# Mutating a minibinder against the flagellar protein FlgN

A phenylalanine on one of the target's long helices, with small alanines nearby, was the most distinctive residue of this site, offering a broad nonpolar surface to a binder. The target was the flagellar protein FlgN from Geobacteraceae, and the binder was a 63-residue miniprotein with three helices. Every structure and every effect on binding described here was computed, not measured.

Target sequence: METKLLEETLVQQLQLFEELHALLEQETDELARMNLDAMEDVNRQKKDLAERVEAHNGSLRRMIAMIASEQGLASGVTLGSIAAAMGHKGDLVRLRHKLTVAAQRVQDTAAVNSTISERFARTASMTLGHLSRQINRSSVYGASGGYQQRSSVAVMINREA

Starting binder: MDLEEIFKKQEKSFRNAIRIVIDLDDDDDDDPLSKSFQAQLLFQKLAKIFKKSKFFKKFFGFS

Modelled complex:
């Protein structure tokens, strides 16, 4: 049976997951350092990788659909279903296991980065809120005071929308 | 293409790759990549504000 082309495509998928995991680990380091320029570079590299992944997703999906048709399976079946229909021949069991581990590593590192990013964003948002309220209070004191402070803020927010 | 749209495309491409390999649930709220995208978008929006001000950049410890 024609497992070799599928196996080669899965090896490429594994390499893409390994590249993504490396970028996410680099992102963890740059988040910890709060290095905005390095973070922009990591984001650019993630964008380039995402374009390669998107193209590969298309190729893999088309291959799975072709094999599913040859095996008499419904369209939209999973990789696991295809591997089972092919009798787990060749290296498919080992490759699917490696892919699962690599995908889990990607998810784990993404979760770490999400936690770090969320904490920084929440702290910055709270501090900006305090500074914004202090600026608005000082502005109203100098201009008119009282009721107009609340009206002016609401008007500015609506106009900015 | 703005930053939000770029991050959405990135997250979708990576999530789709994982779904092809692993039969994941469709619950996107618990997906680490989806949560990471939302946090990173907020972080980048705030970082752009602080990047233009040396005072805020130093105050928040950004490099």
């Amino acid at each position: 049976m024609e497992t070799k082309l599928l196996e080669e495509t899965l090896v490429q998928q594994l390499q893409l997951f390994e590249e993504l995991h490396a970028l996410l680990e680099q992102e963890t380091d740059e988040l910890a350092r709060m290095n905005l320029d390095a973070m922009e570079d990591v984001n650019r590299q993630k964008k380039d990788l995402a374009e390669r992944v998107e193209a590969h997703n298309g190729s893999l999906r088309r291959m799975i659909a072709m094999i599913a048709s040859e095996q008499g399976l419904a369209s939209g079946v999973t990789l696991g279903s295809i591997a089972a229909a092919m009798g787990h021949k060749g290296d498919l069991v080992r490759l699917r296991h490696k892919l699962t581990v690599a995908a889990q590593r990607v998810q784990d590192t993404a979760a770490v980065n999400s936690t770090i990013s969320e904490r920084f964003a929440r702290t910055a948002s709270m501090t900006l809120g305090h500074l914004s309220r202090q600026i608005n209070r000082s502005s109203v004191y100098g201009a008119s005071g009282g009721y107009q402070q609340r009206s002016s803020v609401a008007v500015m927010i609506n106009r900015e929308a | 293409m703005d930053l939000e749209e770029i991050f959405k495309k990135q997250e979708k491409s990576f999530r789709n790759a994982i779904r092809i390999v692993i039969d994941l649930d469709d619950d996107d709220d618990d997906d680490p990549l989806s949560k990471s995208f939302q946090a990173q978008l907020l972080f980048q929006k705030l970082a752009k504000i602080f990047k233009k001000s040396k005072f805020f950049k130093k105050f928040f410890g950004f490099s």

That phenylalanine was target F120. At the start, the binder's second helix lay against it and target L36, with the third helix beside target T127. The first helix ran along target K47, A50 and E54 toward target F17.

## Round 1: F7L, F14E and L42I

With F7L, F14E and L42I, predicted affinity fell far below that of the starting design. Binder F7 had rested on target N43, binder L42 on target A121, and binder F14 among target L20, L49, A50 and V53. The mutant could not be placed reliably. A charge in that nonpolar patch was a plausible cause, though not an isolated one, and none of the mutations was kept.

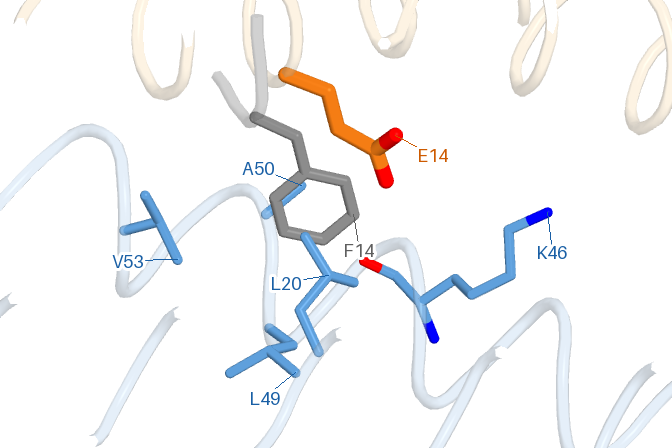
Binder F14E, with the old side chain in gray, the new one in orange, and target L20, L49, A50 and V53 in blue. Here and below, any dashes link polar atoms that lie close in one sampled model; the text follows the consensus of the predictions, so the two can differ.

## Round 2: F43Y and F50Y

F43Y and F50Y, each adding a hydroxyl in the second helix, left predicted affinity about the same. Binder Y43 still met target L31, L36 and F120 and also reached M39, while the ring at binder position 50 moved from target A124 and L128 to L36. The hydroxyls seemed tolerated without benefit, so the starting design stayed.

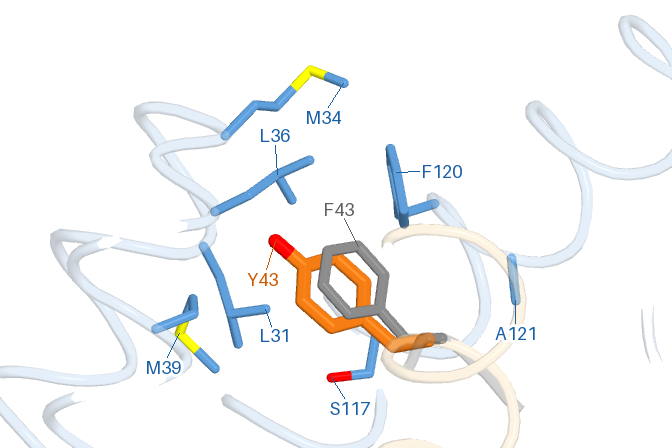
Binder F43Y among target L31, L36, M39 and F120.

## Round 3: F50L

F50L alone was predicted to bind about as tightly as the starting design. The leucine held on to target L128 but let go of A124, suggesting that an aromatic ring was not essential here. It was not adopted in this round.

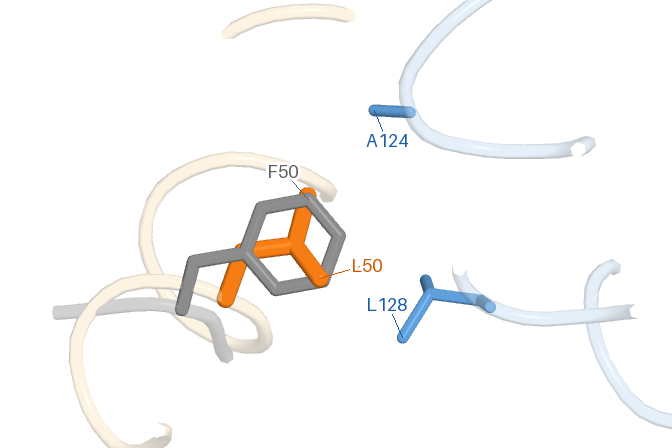
Binder F50L beside target A124 and L128.

## Round 4: Q44F

Q44F, in the second helix, was predicted to stabilize the complex. The glutamine had only grazed target M39 and N43, whereas the phenylalanine lay against target L36, M39 and E40. The ring probably covered nonpolar surface that the amide had left underused, outweighing a lost salt bridge between binder K51 and target E40. This became the best design so far.

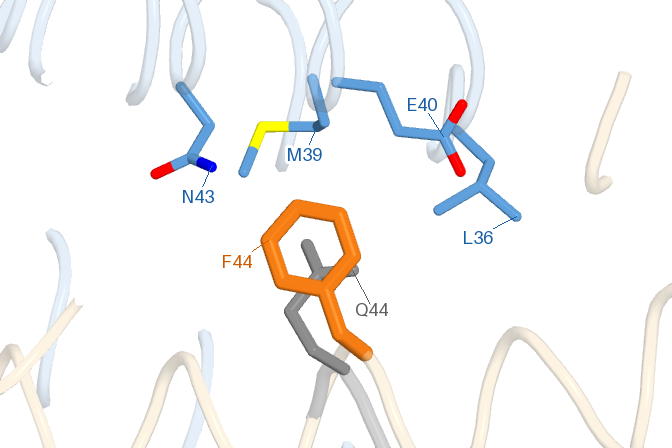
Binder Q44F with target L36, M39, E40 and N43.

## Round 5: L33R, F44I and F62Y

The variant carrying L33R, F44I and F62Y was predicted to bind much more weakly than the best design so far, and was dropped. Binder L33 had sat loosely by target V106 and A110, binder F44 on target L36, M39 and E40, and binder F62, in the tail, on target M34 and F120. No dependable arrangement emerged for the mutant, so the contacts could not say which change mattered.

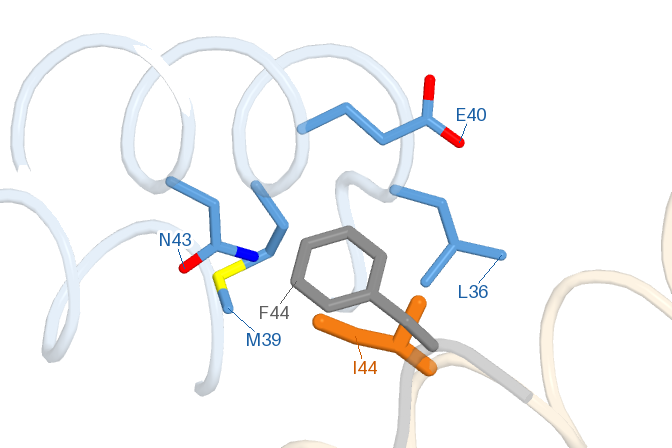
Binder F44I near target L36, M39, E40 and N43.

## Round 6: L3Y, S13L and F44L

Predicted affinity fell with L3Y, S13L and F44L. Binder position 3 made no lasting contact either way. Binder L13 traded the serine's hydrogen bond to target E54 for packing against target A50 and E54. Binder L44 gave up the ring's contacts and merely brushed target N43, which looked like the likeliest cost. The set was discarded.

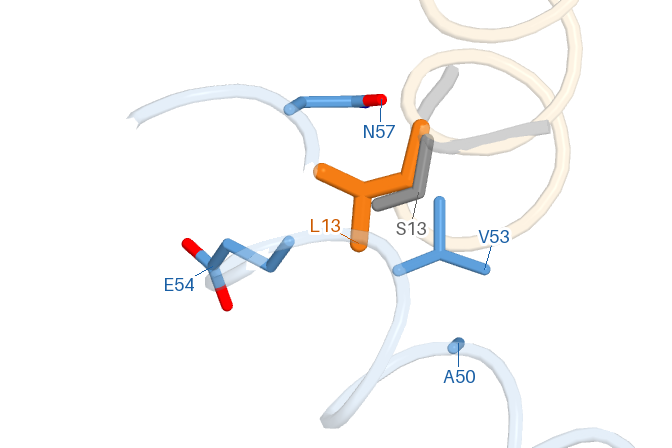
Binder S13L facing target A50, V53, E54 and N57.

## Round 7: S13I and F50L

Pairing S13I with F50L gave a design predicted to bind more tightly. In the first helix, binder I13 covered target A50, V53 and E54 and retained the backbone hydrogen bond to target N57. Its branched side chain reached target V53, which leucine had not. Binder L50 stayed on target F120 and L128 but left A124.

Since F50L had been neutral in the starting design, S13I was the more probable source of the gain. Both joined Q44F in the best design so far.

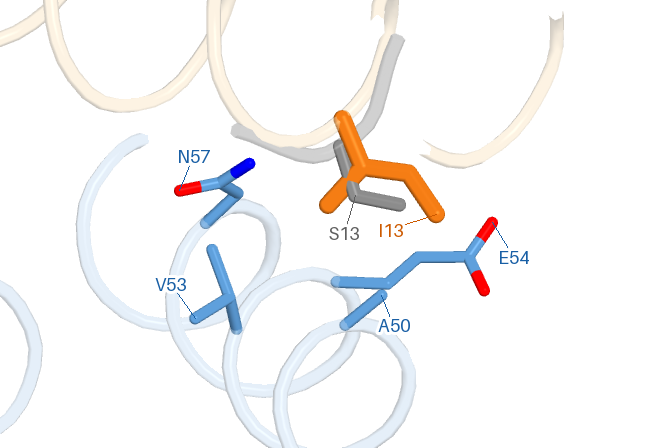
Binder S13I facing target A50, V53, E54 and N57.

## Round 8: I22L

I22L, in the loop after the first helix, was predicted to destabilize the complex. The leucine kept the contact with target T100 and added A103, so local packing did not explain the result. Farther away, binder L46 and L50 came off target F120, hinting at a shift in how the binder sat. Isoleucine stayed.

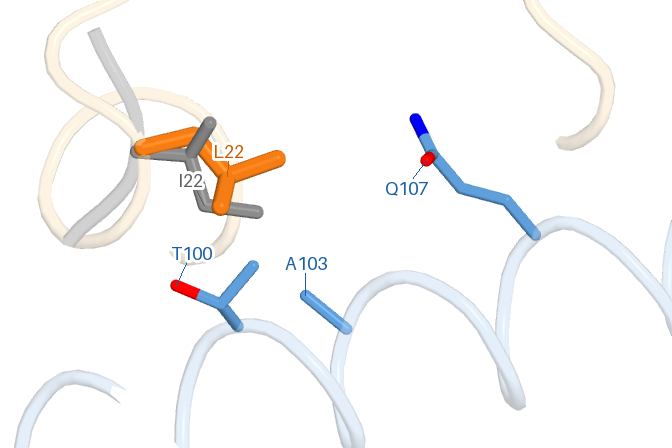
Binder I22L beside target T100, A103 and Q107.

## Round 9: F14V

With F14V alone, predicted affinity fell sharply. The phenylalanine had spanned target L20, L49, A50 and V53 from the first helix, but valine reached only target L20. The smaller side chain presumably left this patch underfilled, and the variant was set aside.

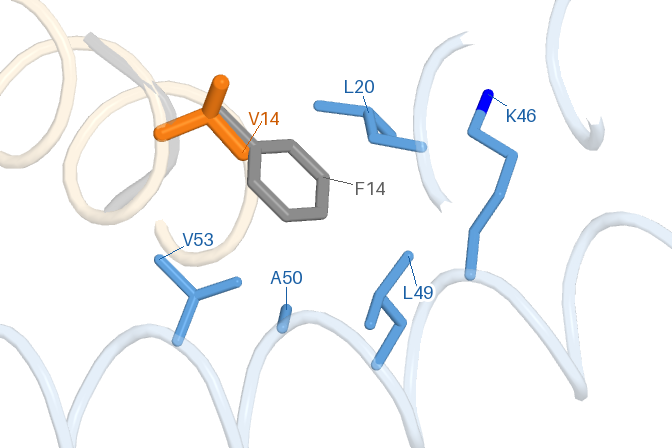
Binder F14V with target L20, L49, A50 and V53.

## Round 10: I6E, F14V and L33I

When I6E, F14V and L33I came together, predicted affinity rose. Binder I6 had lacked a steady partner, but E6 lay along target K47 and formed a salt bridge with it. Binder I33 settled against target Q107, where leucine had only skimmed target V106 and A110.

Binder V14 again touched only target L20. Given its result alone, the other mutations apparently more than compensated for it, or changed the setting enough to accommodate it. All three were carried into the best design so far.

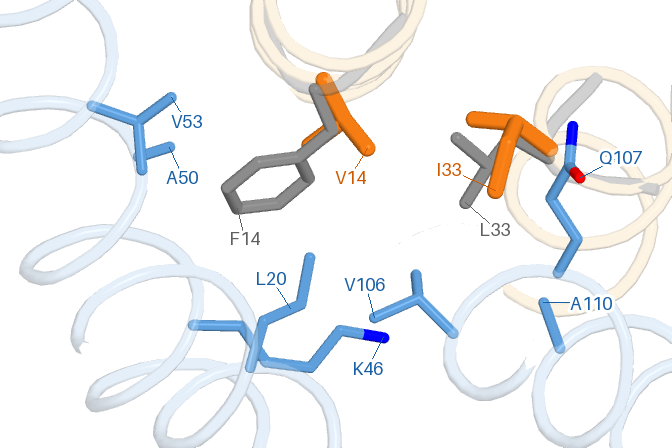
Binder F14V and L33I with target L20, A50, V53, V106, Q107 and A110.

## Round 11: I20L, Q40S and I49P

Together, I20L, Q40S and I49P were predicted to destabilize the complex greatly, and were rejected. Binder position 20 kept its contacts with target N57, L60 and R61. Binder S40 hydrogen-bonded to target E27 in place of N43 and K46. Binder P49 lost the isoleucine's hold on target L128, M156, I157 and E160. Proline, lacking a backbone NH, may also have disturbed the second helix.

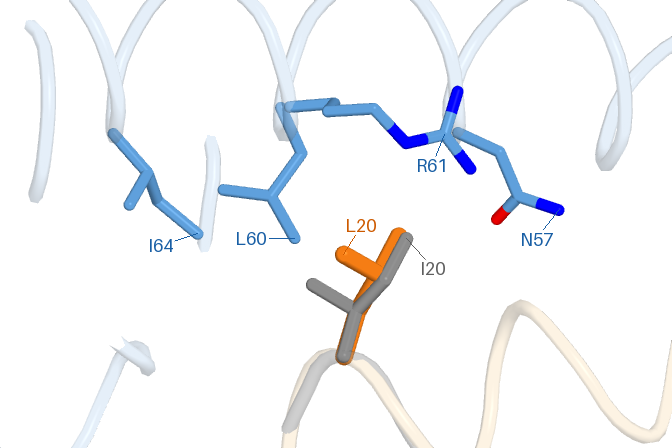
Binder I20L next to target N57, L60, R61 and I64.

## Round 12: Q10R and F44L

The Q10R and F44L variant was predicted to bind far more weakly. Binder R10 preserved the contacts with target K47 and A50 and added a hydrogen bond to target N43, though it brought positive charge near target lysines. Binder L44 retained target N43 but lost L36, M39 and E40, echoing round 6. Either change could have contributed, and neither was kept.

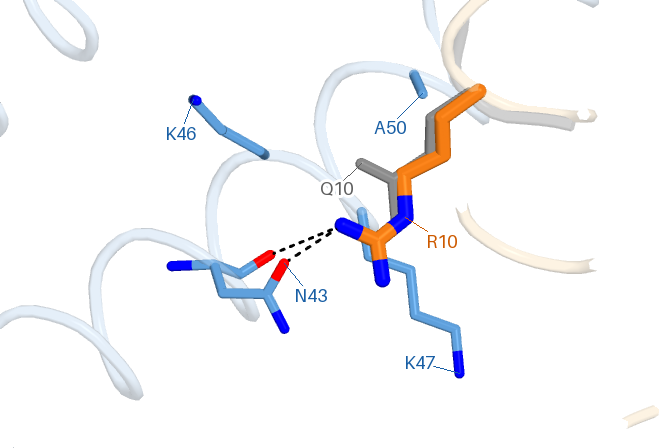
Binder Q10R near target N43, K46, K47 and A50.

## Round 13: E6R

Predicted affinity fell steeply with E6R. The glutamate's salt bridge to target K47 disappeared, and the arginine made only glancing contact with target N43 and K47. This single charge reversal supported the idea that an acid suited the spot opposite that lysine, and binder E6 remained.

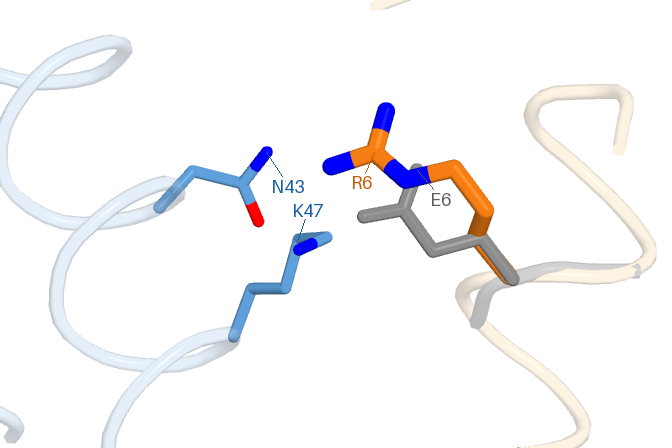
Binder E6R beside target N43 and K47.

## Round 14: E6Q, L24F and I33E

Combining E6Q, L24F and I33E was predicted to destabilize the complex severely. Binder Q6 still leaned on target K47 but, being neutral, could not form a salt bridge. Binder F24 lost the loop's faint contact with target Q107, and binder E33 lost the isoleucine's packing there. The costs could not be separated, and the best design so far was unchanged.

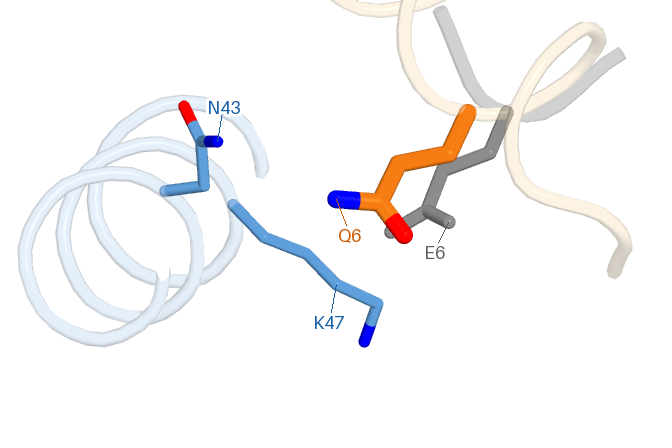
Binder E6Q beside target N43 and K47.

## Round 15: F59Q and F60G

F59Q and F60G, both in the third helix, brought a large fall in predicted affinity. Binder F59 had covered target F120, T123, A124 and T127, and binder F60 had covered target M34, L36 and F120. Neither replacement held a stable contact. Removing the rings probably exposed this largely nonpolar surface, and glycine may have loosened the helix. Both phenylalanines stayed.

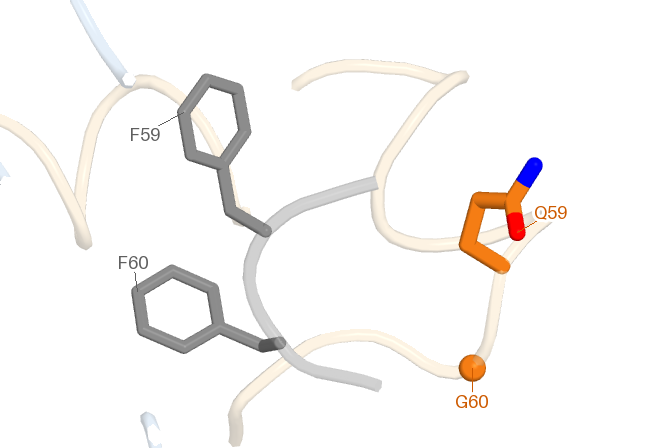
Binder F59Q and F60G, with the old binder superimposed on the new pose.

## Round 16: K9E, L46K and A47V

A design with K9E, L46K and A47V was predicted to bind much more weakly, and was not retained. Binder E9 put a negative charge close to target E54, which the lysine had lightly touched. Binder L46 had nestled among target F120, A121, A124 and I157. Its replacement kept only A124 of these, turning toward target S125, L128 and the backbone of E160. Binder position 47 stayed on target L36. Charge repulsion and lost nonpolar packing were both credible causes.

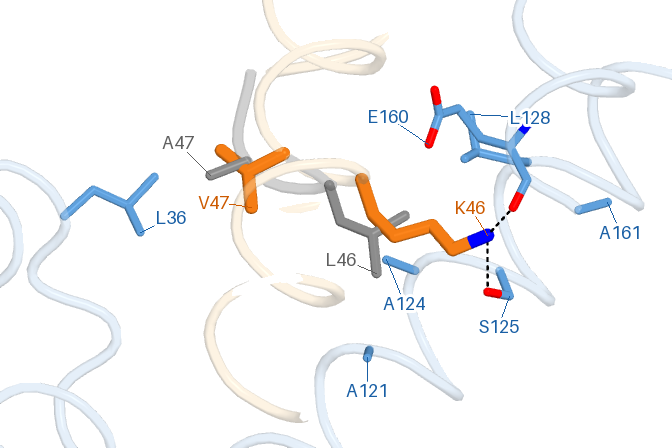
Binder L46K and A47V with target L36, A121, A124, S125, L128 and E160.

## Round 17: I13S, Q40N and K45Q

After I13S, Q40N and K45Q, predicted affinity fell a long way. Binder S13 regained its hydrogen bond to target E54 but lost target A50 and V53. The shorter binder N40 bonded to target N43 and no longer to K46. Binder Q45 hardly reached target E160, whereas lysine had lain along target I157 and E160. Each change gave up some contact, so the cost may have been shared, and none was carried forward.

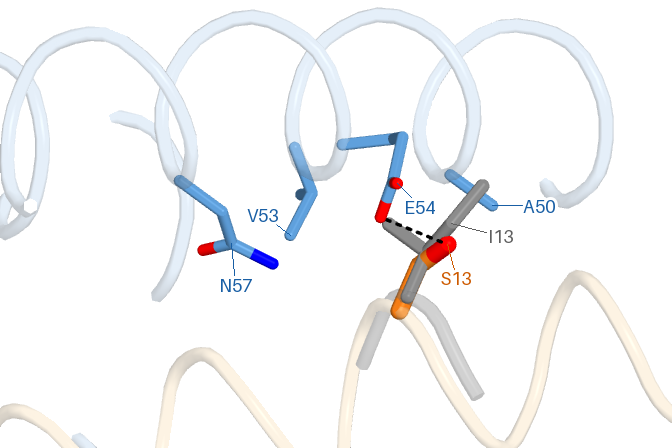
Binder I13S facing target A50, V53, E54 and N57.

## The best design overall

The design from round 10 finished best, and was predicted to bind far more tightly than the start. It carried I6E, S13I, F14V, L33I, Q44F and F50L.

Final binder: MDLEEEFKKQEKIVRNAIRIVIDLDDDDDDDPISKSFQAQLLFFKLAKILKKSKFFKKFFGFS

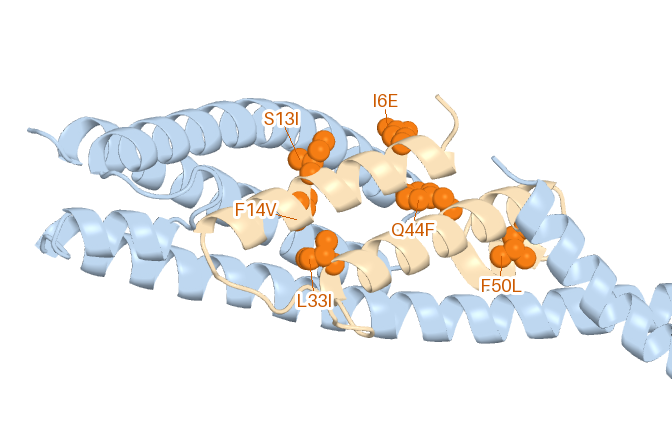
The whole final complex, with the target in pale blue, the binder in pale orange, and side chains that differ from the start as orange spheres.

## What the predictions favored against FlgN

The predictions favored broad nonpolar cover around target L36, M39 and F120, supplied by binder F43, F44, L46, F59 and F60 and extended toward target L128 by binder I49 and L50. Phenylalanine at binder position 44 had the clearest support, since it raised predicted affinity on its own. Position 50 accepted either leucine or an aromatic ring.

Along the binder's first helix, they favored glutamate at position 6, opposite target K47, and isoleucine at position 13, over target A50 and V53. Position 14 suited a nonpolar residue: phenylalanine beat valine in the direct comparison, and valine succeeded only alongside binder E6 and I33.

The single mutations that the predictions argued against were E6R, I22L and an unaccompanied F14V. Less certainly, because they came in combinations, the predictions also disfavored charges at binder positions 14, 33 and 46, an acid next to target E54, proline within the second helix, and loss of the rings at binder positions 44, 59 and 60.